Target: DUF3788 domain-containing protein from Sphaerochaeta, sequence MWHLMFSEDQAPSLNQMSEFVGSERKRWDHLNEYLQGTYHVTPSIEYSSCSAQPGWNVKYRKGGKSLCTLYPLKDSFIALVVVGPKNDEQVAFEMEAGLFSSSVSNTFAKAKPMSMGRWLMIEAVDDDVLEDIKHLISIRLAS
Starting design, a minibinder of 91 residues: MERFELTEEQERRVRREARRRGADADGDVYGVKFRDIRFALVVDEETGDLAYMLMLDPPEEDDELRIEEAAEDLYIFLERNGAAKAVERLN

This is the structural model for those sequences.
């Protein structure tokens, strides 16, 4: 669907992505502004043909690390965030201690650790989840 | 994306690493080359789902981001499509 609106040679703007995100646009806009302002990074708008989420997405990078990937959905979006192997124990402890929303804790528990880490596909459904995404990104950068 | 045969040493390595991380180490193993990066996969025999993914070649310092992003894209692809189904379509 999204990939049908903007083909590989027709990159959208962030504003066009915000329009597609629709009812979740306030959280989408806030997260993009937060990342740019807090970490002094610029979004990279990139096309993916290989993933299960084909089409244009937004990547944020700092210091040679991926911070997150944002996938626009109809009336929603997904943030993909990595919990690196060095941070996995800390994040697991915070999840057990109730410092994350239950939906994010459940996503973490279901994600299997791989050699490079745990990839969390987090649908931004409320402000608590959005704060959790920000916290995971801060942990990513601290490592 | 292309499939390749793991050596016996590579198979032993991915099973050992999966076991160390508490993953199912006994499933079917596959070699997958994606964006010039070699991965070893353990796939659950009963479900066909990815049990473990190991990057076979450690990154040089200036390749870490490229390799991380390739691993991310491959992981998402395997999780969405079913690892066994996705890999068995290769070759």
């Amino acid at each position: 669907m999204w990939h049908l609106m903007f083909s590989e040679d027709q990159a959208p703007s962030l504003n066009q992505m915000s329009e597609f995100v629709g009812s979740e646009r306030k959280r989408w806009d806030h997260l993009n502004e937060y990342l740019q302002g807090t970490y002094h990074v610029t979004p990279s708008i990139e096309y993916s043909s290989c993933s299960a989420q084909p089409g244009w997405n937004v990547k944020y990078r700092k210091g040679g690390k991926s911070l997150c990937t944002l996938y626009p959905l109809k009336d929603s979006f997904i943030a993909l965030v990595v919990v690196g192997p060095k941070n996995d124990e800390q994040v697991a402890f915070e999840m057990e201690a109730g410092l994350f929303s239950s939906s994010v804790s459940n996503t973490f528990a279901k994600a299997k650790p791989m050699s490079m880490g745990r990839w969390l596909m987090i649908e931004a459904v409320d402000d608590d989840v959005l704060e959790d995404i920000k916290h995971l990104i801060s942990i990513r950068l601290a490592s | 994306m292309e499939r390749f045969e793991l050596t016996e040493e590579q198979e032993r390595r991915v099973r050992r690493e999966a076991r160390r991380r508490g993953a199912d180490a006994d499933g079917d193993v596959y070699g997958v080359k994606f964006r010039d990066i070699r991965f070893a996969l353990v796939v659950d025999e009963e479900t066909g789902d990815l049990a473990y993914m190991l990057m076979l070649d450690p990154p040089e310092e200036d390749d870490e981001l490229r390799i991380e992003e390739a691993a991310e894209d491959l992981y998402i692809f395997l999780e969405r499509n079913g690892a066994a189904k996705a890999v068995e379509r290769l070759n």

Every structure and outcome described here is computed by a structure prediction model, not measured, so real binding may look quite different.

## Design 1: Glu69Arg and Ala71Leu

Problem: The starting design is the first template. On its helix 2, Glu69 forms a salt bridge with the target's Arg61, and Ala71 rests against the target's Trp119. What do the swaps Glu69Arg and Ala71Leu do together?

Solution: The design falls far behind in the prediction, and the template stays as it is. Arg69 gives up Arg61 and pairs with the target's Glu46 instead, while Leu71 reaches both Met116 and Trp119. A likely reason is charge: a positive side chain suits a site beside Arg61 poorly. The two swaps came together, so the blame can't be divided.

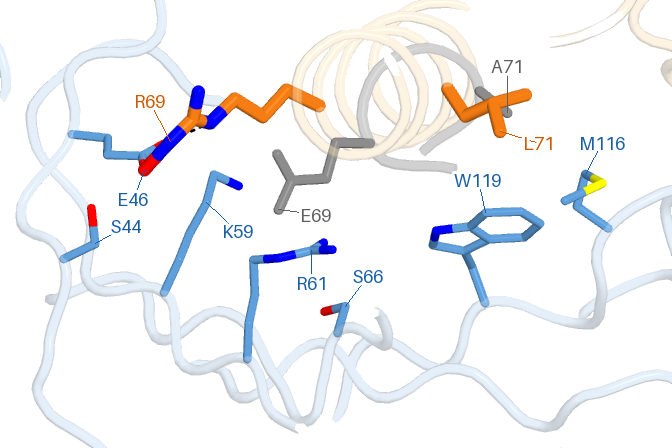
Close-up of Glu69Arg and Ala71Leu, with the old side chains gray, the new ones orange and target residues including Glu46, Arg61, Met116 and Trp119 in blue. Dashes in these pictures mark polar contacts in a single prediction; the description keeps to bonds found in a majority of the models.

## Design 2: Arg35Lys and Glu72Pro

Problem: Arg35 sits in a loop and has no steady contact with the target. Glu72, on helix 2, does more: it forms a salt bridge with the target's Lys59, hydrogen-bonds to Thr69, and lies against Leu80 and Trp119. What follows from Arg35Lys with Glu72Pro?

Solution: Predicted binding is greatly reduced, and the swaps are dropped. Lys35 still touches nothing steadily, and Pro72 keeps only Trp119. Proline fits badly inside a helix, which may add to the cost of the lost contacts.

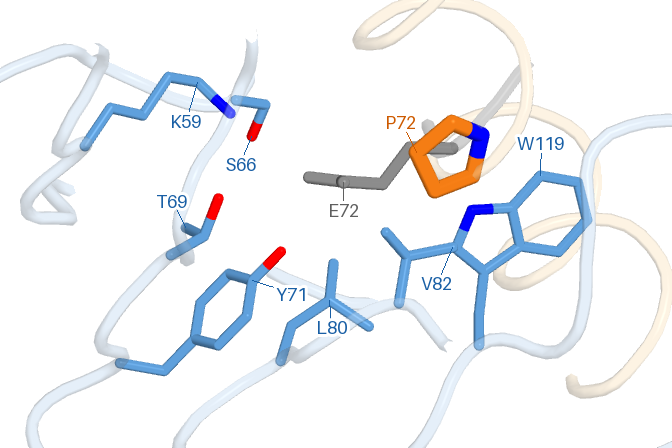
Close-up of Glu72Pro, with the target's Lys59, Thr69, Leu80 and Trp119 among the residues drawn.

## Design 3: Leu50Glu and Glu72Val

Problem: Leu50, in a loop, lies against the target's Met114, and its backbone hydrogen-bonds to Lys112. Glu72 is again the template's residue, with its links to Lys59, Thr69, Leu80 and Trp119. Can Leu50Glu and Glu72Val replace them?

Solution: The design ranks lower, so the template is kept. Glu50 holds the backbone bond to Lys112 but loses Met114. Val72 stays against Leu80 and Trp119 but drops both polar links. Perhaps each swap puts the wrong character in place, a charge near a methionine and a purely greasy side chain where polar partners are available, though the pair can't be separated.

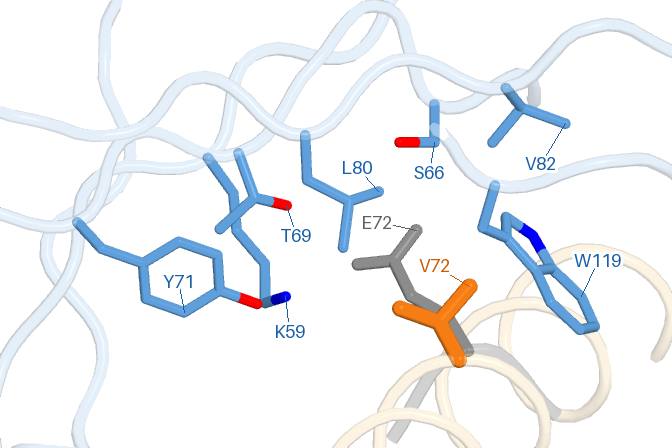
Close-up of Glu72Val, with the target's Lys59, Thr69, Leu80 and Trp119 among the residues drawn.

## Design 4: Met53Ile and Leu65Glu

Problem: Met53, on strand 4, touches the target's Met114 and Trp119, and its backbone pairs with Ser115. Leu65, on helix 2, nestles against Arg61, Gly64, Lys65 and Ser66. How does the template respond to Met53Ile and Leu65Glu?

Solution: Computed binding goes down sharply, and neither swap is carried forward. Ile53 keeps Met114 and some of the backbone pairing but loses Trp119. Glu65 trades its broad contact for a single salt bridge with Arg61. That new bridge probably doesn't repay the contact surface given up at the two positions.

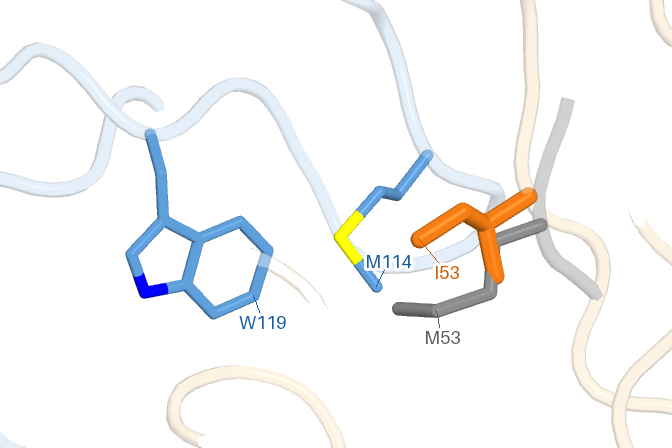
Close-up of Met53Ile, with the target's Met114 and Trp119 drawn.

## Design 5: Glu72Thr

Problem: Glu72 now changes alone. In the template it has the salt bridge with the target's Lys59, the hydrogen bond to Thr69, and contact with Leu80 and Trp119. What does the smaller, uncharged threonine do there?

Solution: It comes out ahead in the prediction, and Glu72Thr becomes part of the template. Thr72 lets go of Lys59, Thr69 and Leu80, but it both touches Trp119 and hydrogen-bonds to it. Nearby, the binder's Ala71 now meets Met116. The likely reason is that threonine is small and still polar, so it can sit beside the tryptophan and bond with it.

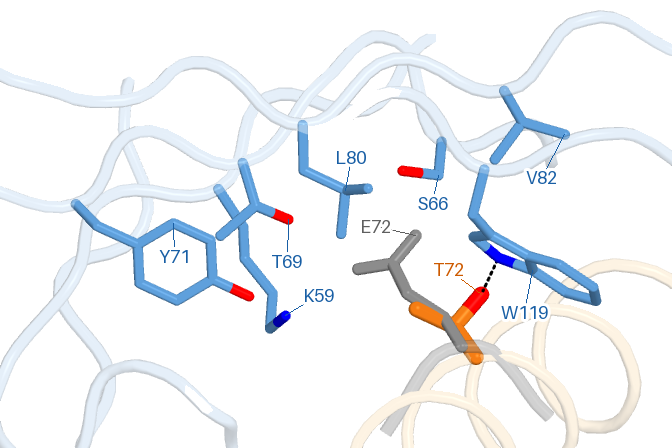
Close-up of Glu72Thr, with the target's Lys59, Thr69, Leu80 and Trp119 among the residues drawn.

## Design 6: Ala51Val and Ile76Thr

Problem: Ala51, on strand 4, only grazes the target's Lys112 and Met114. Ile76, on helix 2, rests against Ala52. Do Ala51Val and Ile76Thr help?

Solution: The design comes out behind, and the template is unchanged. Val51 grazes the same two residues. Thr76 keeps Ala52 and even adds a hydrogen bond to its backbone, so the local contacts don't explain the result. Losses elsewhere may matter: Met53 leaves Met114, and Glu68 loses its hydrogen bond to the backbone of Ser66.

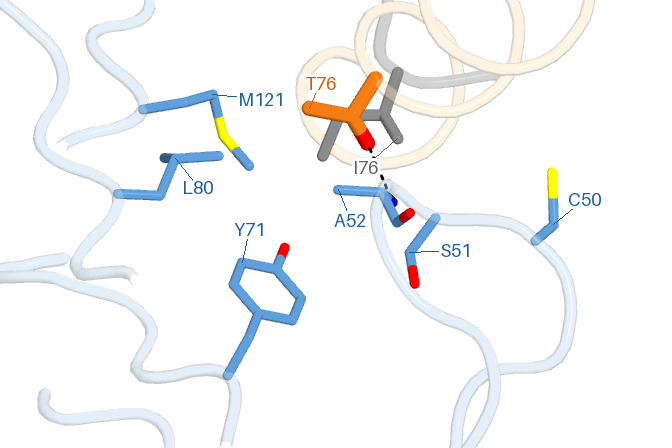
Close-up of Ile76Thr, with the target's Ala52, Tyr71 and Leu80 among the residues drawn.

## Design 7: Glu68Ser and Glu69Val

Problem: Two neighboring glutamates on helix 2 face target arginines. Glu68 forms a salt bridge with Arg140 and hydrogen-bonds to the backbone of Ser66; Glu69 forms a salt bridge with Arg61. What remains after Glu68Ser and Glu69Val?

Solution: Very little, and the modelled interaction gets much weaker. The template keeps both glutamates. Ser68 and Val69 make only slight contact with the target, and both salt bridges are gone. Losing two negative charges opposite two arginines is the probable cause, but this design can't say which glutamate matters more.

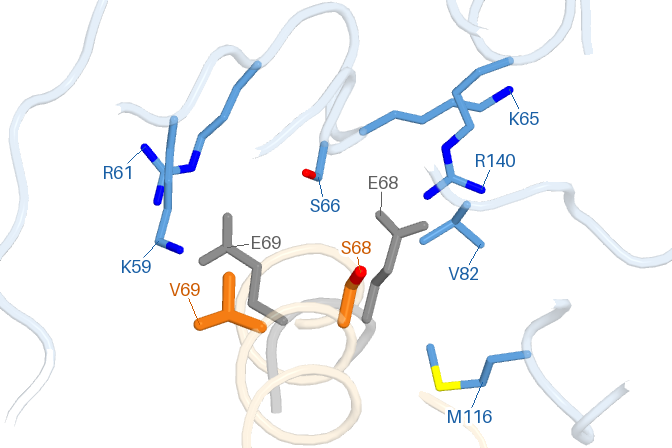
Close-up of Glu68Ser and Glu69Val, with the target's Arg61, Ser66, Met116 and Arg140 among the residues drawn.

## Design 8: Glu69Phe and Tyr75Gln

Problem: Glu69 has its salt bridge with the target's Arg61. Tyr75, further along helix 2, lies against Met114 and Trp119. What if they become Glu69Phe and Tyr75Gln?

Solution: The design ranks far lower and is set aside. The model no longer settles on a trustworthy placement of the binder, so there are no new contacts to interpret. The result warns against the pair without showing which swap does the damage.

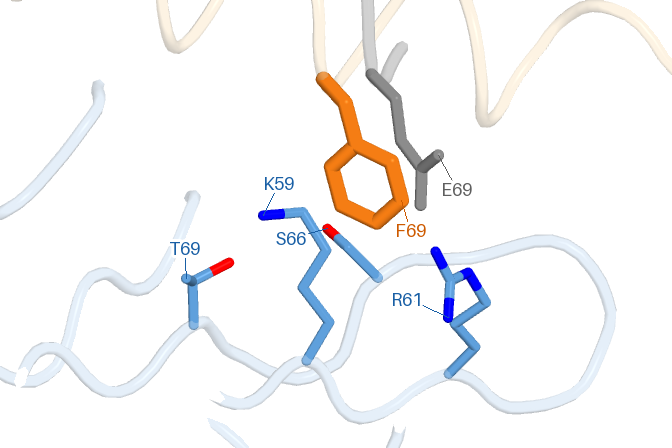
Close-up of Glu69Phe, with the target's Lys59, Arg61, Ser66 and Thr69 drawn.

## Design 9: Tyr52Asp and Glu88Ala

Problem: Tyr52, on strand 4, touches the target's Met114 and Ser115 and hydrogen-bonds to the backbone of Ser115. Glu88, on helix 3, has no steady contact. How do Tyr52Asp and Glu88Ala fare?

Solution: Predicted binding is improved, and both swaps enter the template. Asp52 gives up Met114 but hydrogen-bonds to Ser115 itself as well as to its backbone. Around it, Met53 shifts its backbone pairing from Ser115 to Met116, and Phe39 comes to rest on Met116. A short, acidic side chain plausibly suits a serine. Ala88 still touches nothing, though its share in the gain is untested.

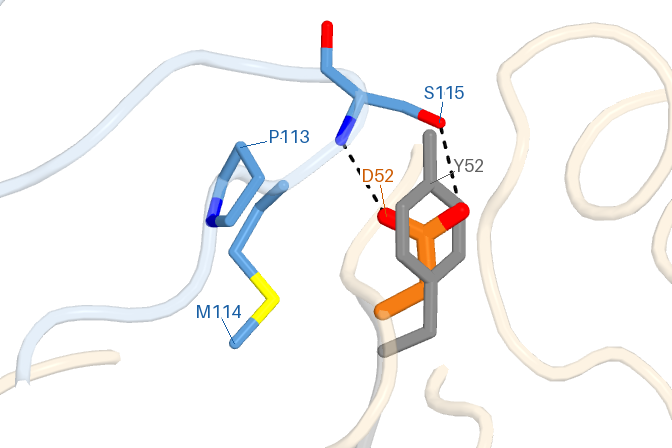
Close-up of Tyr52Asp, with the target's Pro113, Met114 and Ser115 drawn.

## Design 10: Leu50Phe and Arg80Leu

Problem: In the current template, Leu50 sits against the target's Met114, and Arg80, near the end of helix 2, hydrogen-bonds to the backbone of Ala52. What do Leu50Phe and Arg80Leu change?

Solution: Computed binding goes down, and the template keeps its leucine and arginine. Phe50 holds Met114 and gains a backbone hydrogen bond to Lys112, so nothing is visibly lost there. Leu80 touches Ala52 but can't make the side-chain hydrogen bond, which may be part of the reason. Glu68 also loses its bond to Ser66.

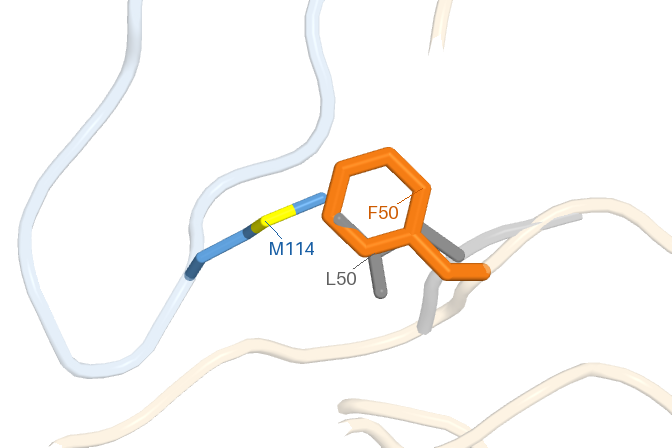
Close-up of Leu50Phe, with the target's Met114 drawn.

## Design 11: Glu69Gln and Ala71Ser

Problem: Glu69 still forms its salt bridge with the target's Arg61, and Ala71 now rests on Met116. Both swaps, Glu69Gln and Ala71Ser, are modest in size. Are they modest in effect?

Solution: No: the design lands far behind the template, which stands. Gln69 only brushes Glu46 and Lys59, and the link to Arg61 disappears. Ser71 still meets Met116. Glutamine is close to glutamate in size but has no charge, so the lost salt bridge is a reasonable suspect.

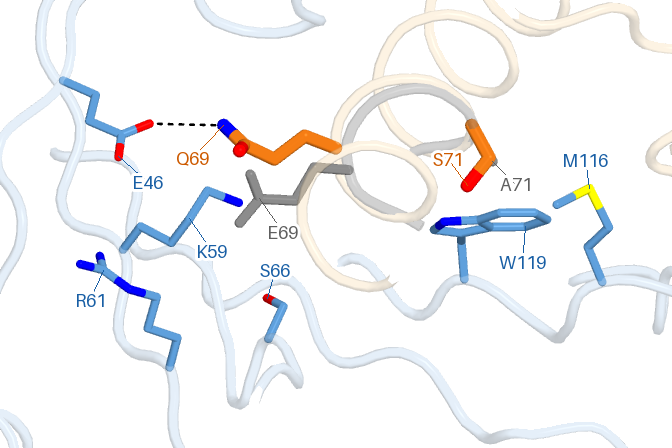
Close-up of Glu69Gln and Ala71Ser, with the target's Glu46, Lys59, Arg61 and Met116 among the residues drawn.

## Design 12: Met53Leu

Problem: Met53 touches the target's Met116 and Trp119 and pairs with Met116 through its backbone. Does Met53Leu, on its own, disturb this?

Solution: Hardly at all. Predicted binding is about unchanged, and with no gain the template keeps methionine. Leu53 retains Trp119 and the backbone pairing but loses its side-chain contact with Met116. The two side chains are similarly hydrophobic, which probably explains the tolerance.

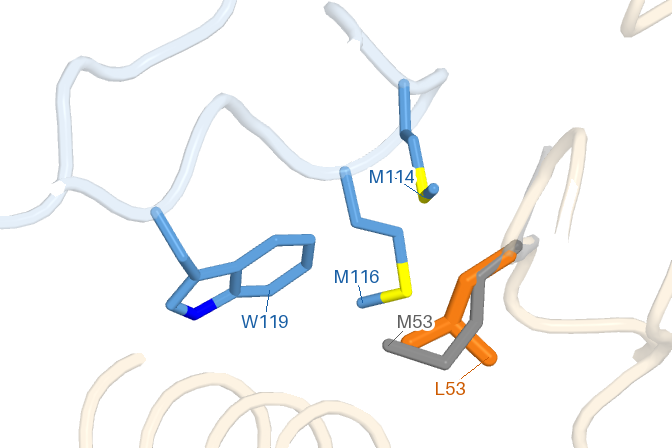
Close-up of Met53Leu, with the target's Met114, Met116 and Trp119 drawn.

## Design 13: Arg21Ala and Ile76Leu

Problem: Arg21, on helix 1, rests on the target's Ser115. Ile76 now makes only slight contact with Tyr71 and Leu80. What do Arg21Ala and Ile76Leu bring?

Solution: The design ranks higher, and both swaps join the template. Ala21 still meets Ser115, and Leu76 lightly touches Cys50 and Ala52 as well as Tyr71 and Leu80. Asp52 also regains Met114. These are small changes, and they don't clearly explain the gain or show which swap earns it.

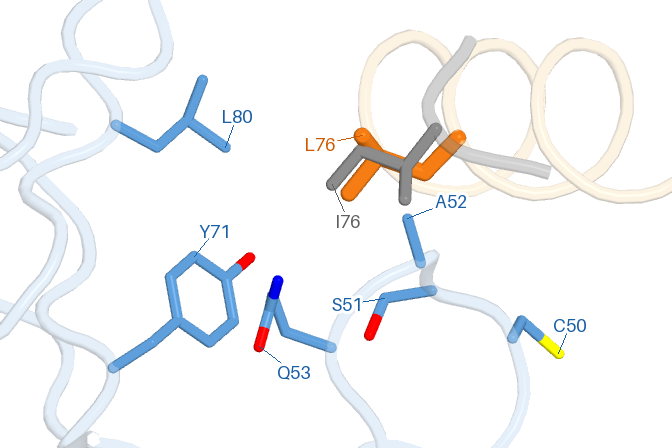
Close-up of Ile76Leu, with the target's Cys50, Ala52, Tyr71 and Leu80 among the residues drawn.

## Design 14: Glu17Asp and Glu69Tyr

Problem: Glu17, on helix 1, just grazes the target's Ser115, while Glu69 keeps its salt bridge with Arg61. Can Glu17Asp and Glu69Tyr stand in?

Solution: The prediction puts this design level with the template, which is retained. Asp17 behaves like Glu17. Tyr69 loses the salt bridge but hydrogen-bonds to Arg61 and spreads over Lys59, Arg61 and Ser66. Those contacts may make up for the missing charge.

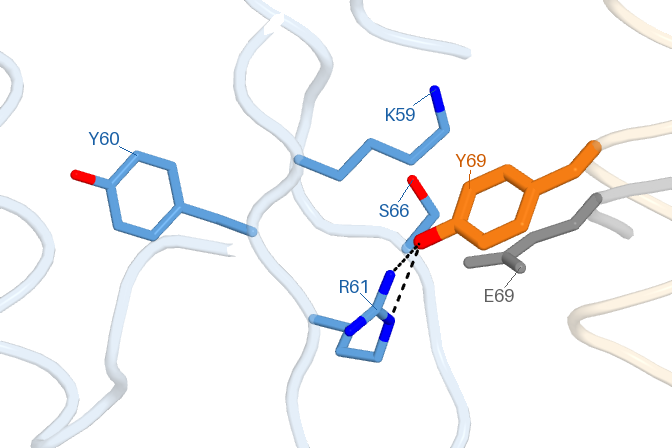
Close-up of Glu69Tyr, with the target's Lys59, Tyr60, Arg61 and Ser66 drawn.

## Design 15: Ala18Leu and Met53Lys

Problem: Ala18, on helix 1, makes slight contact with the target's Ser115. Met53 sits against Met116 and Trp119. What happens with Ala18Leu and Met53Lys?

Solution: The modelled interaction becomes far weaker, and the template is kept. Leu18 touches Ser115 no more than alanine did. Lys53 has only faint contact with Met116, Trp119 and their neighbors. A charged side chain is likely a poor match for this hydrophobic spot.

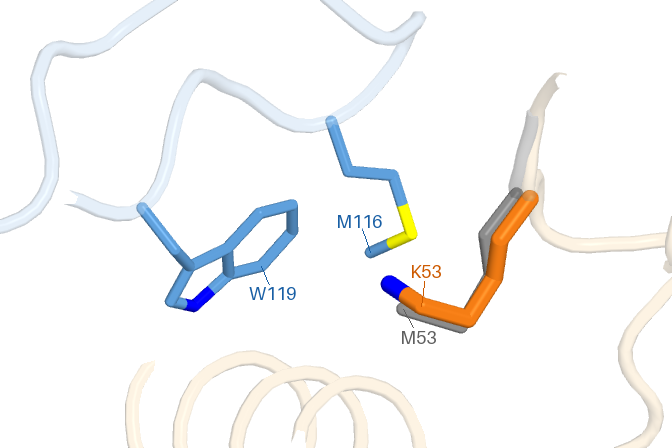
Close-up of Met53Lys, with the target's Met116 and Trp119 drawn.

## Design 16: Ala23Leu and Arg80Val

Problem: Ala23, in a loop, only skims the target's Pro113. Arg80 now rests on Ala52, without its earlier hydrogen bond. Is there anything to gain from Ala23Leu and Arg80Val?

Solution: Nothing measurable by the prediction: the two designs are about equal, and the template stays. Leu23 settles on Pro113 and Met114, and Val80 still covers Ala52. Meanwhile Ala21 loses Ser115, Asp52 loses Met114, and Leu50 loses its backbone bond to Lys112. Gains and losses may simply cancel.

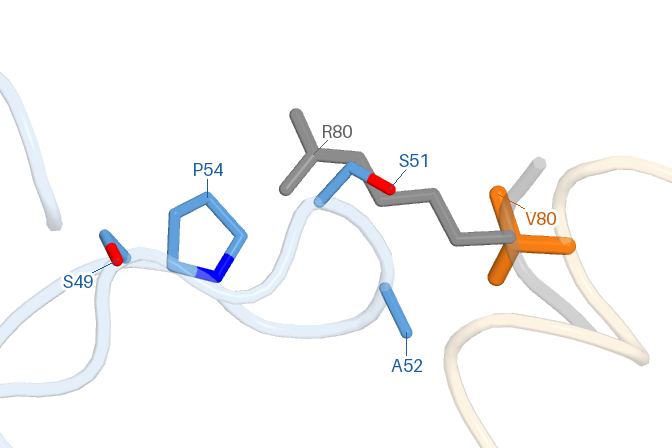
Close-up of Arg80Val, with the target's Ser49, Ser51, Ala52 and Pro54 drawn.

## Design 17: Asp52Trp and Thr72Ile

Problem: Asp52 hydrogen-bonds to the target's Ser115 and its backbone, and touches Met114. Thr72 touches Trp119 and hydrogen-bonds to it. What do the larger, greasier Asp52Trp and Thr72Ile offer?

Solution: They offer more surface but a far lower rank, so the template holds. Trp52 covers Pro113, Met114 and Ser115, and Ile72 adds Leu80 to Trp119. Yet the hydrogen bonds at both positions vanish, and the added hydrophobic contact seems unable to replace them.

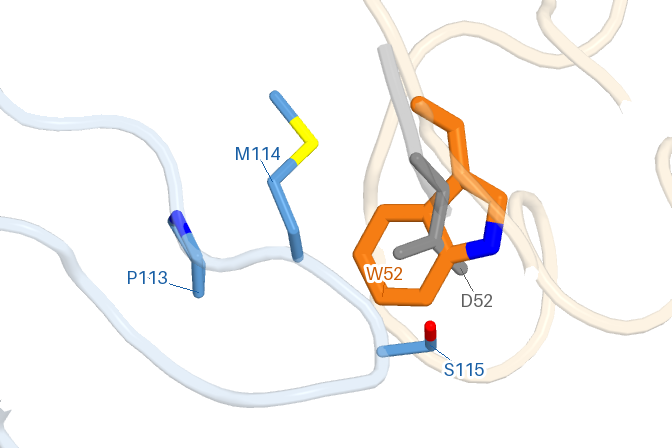
Close-up of Asp52Trp, with the target's Pro113, Met114 and Ser115 drawn.

## Design 18: Ile37Val and Thr72Val

Problem: Ile37, on strand 3, has no steady contact with the target. Thr72 has its hydrogen bond and contact with Trp119. How does the template take Ile37Val and Thr72Val?

Solution: It comes out behind in the prediction, and the swaps are not kept. Val37 remains without contact. Val72 stays on Trp119 and adds Leu80 but can't hydrogen-bond. Valine and threonine are nearly the same size, so the lost polar group is the likelier cause.

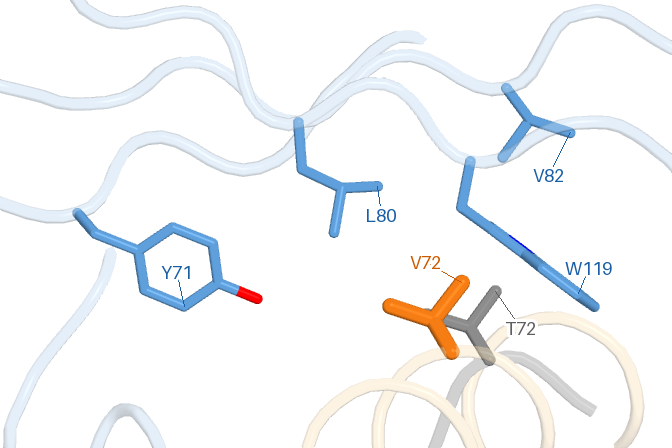
Close-up of Thr72Val, with the target's Tyr71, Leu80, Val82 and Trp119 drawn.

## The overall best

The last template is the best design overall. It carries Glu72Thr, Tyr52Asp, Glu88Ala, Arg21Ala and Ile76Leu, and is predicted to be far ahead of the starting design.

Final design: MERFELTEEQERRVRREARRAGADADGDVYGVKFRDIRFALVVDEETGDLADMLMLDPPEEDDELRIEEAATDLYLFLERNGAAKAVARLN

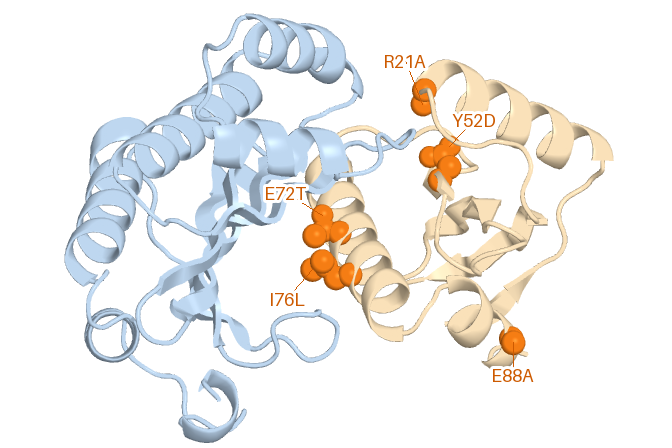
The whole final complex, with the target pale blue, the binder pale orange and the side chains that differ from the start shown as orange spheres.

## What this target wants from a binder

The predictions favor a helix 2 that meets the target's arginines with the right partners. Position 69 wants a side chain that holds Arg61: glutamate does so, and tyrosine does about as well, while arginine, valine, glutamine and phenylalanine all appear in designs that fall far behind. Glutamate at 68, facing Arg140 and Ser66, looks worth keeping, though it is tested only alongside a change at 69.

Position 72 has the clearest lesson. Small, polar threonine beside Trp119 is favored over glutamate in a swap made alone, and valine, isoleucine and proline all come with losses. Position 52 favors a short acidic residue at Ser115 over tyrosine or tryptophan, although other swaps came along each time.

Position 53 needs a hydrophobic side chain near Met116 and Trp119. Leucine matches methionine, while lysine, and isoleucine in an earlier template, appear in much weaker designs. Leu65 and Tyr75 also seem best left alone, on the evidence of one paired design each. Larger or more polar residues at 71 do poorly, but always beside a change at 69. Position 80 tolerates valine, and position 76 seems to prefer leucine to threonine, for reasons the contacts leave open.

The main things to avoid are positive charge near Arg61, charge against the Met116 and Trp119 surface, and extra greasy bulk bought with a lost hydrogen bond.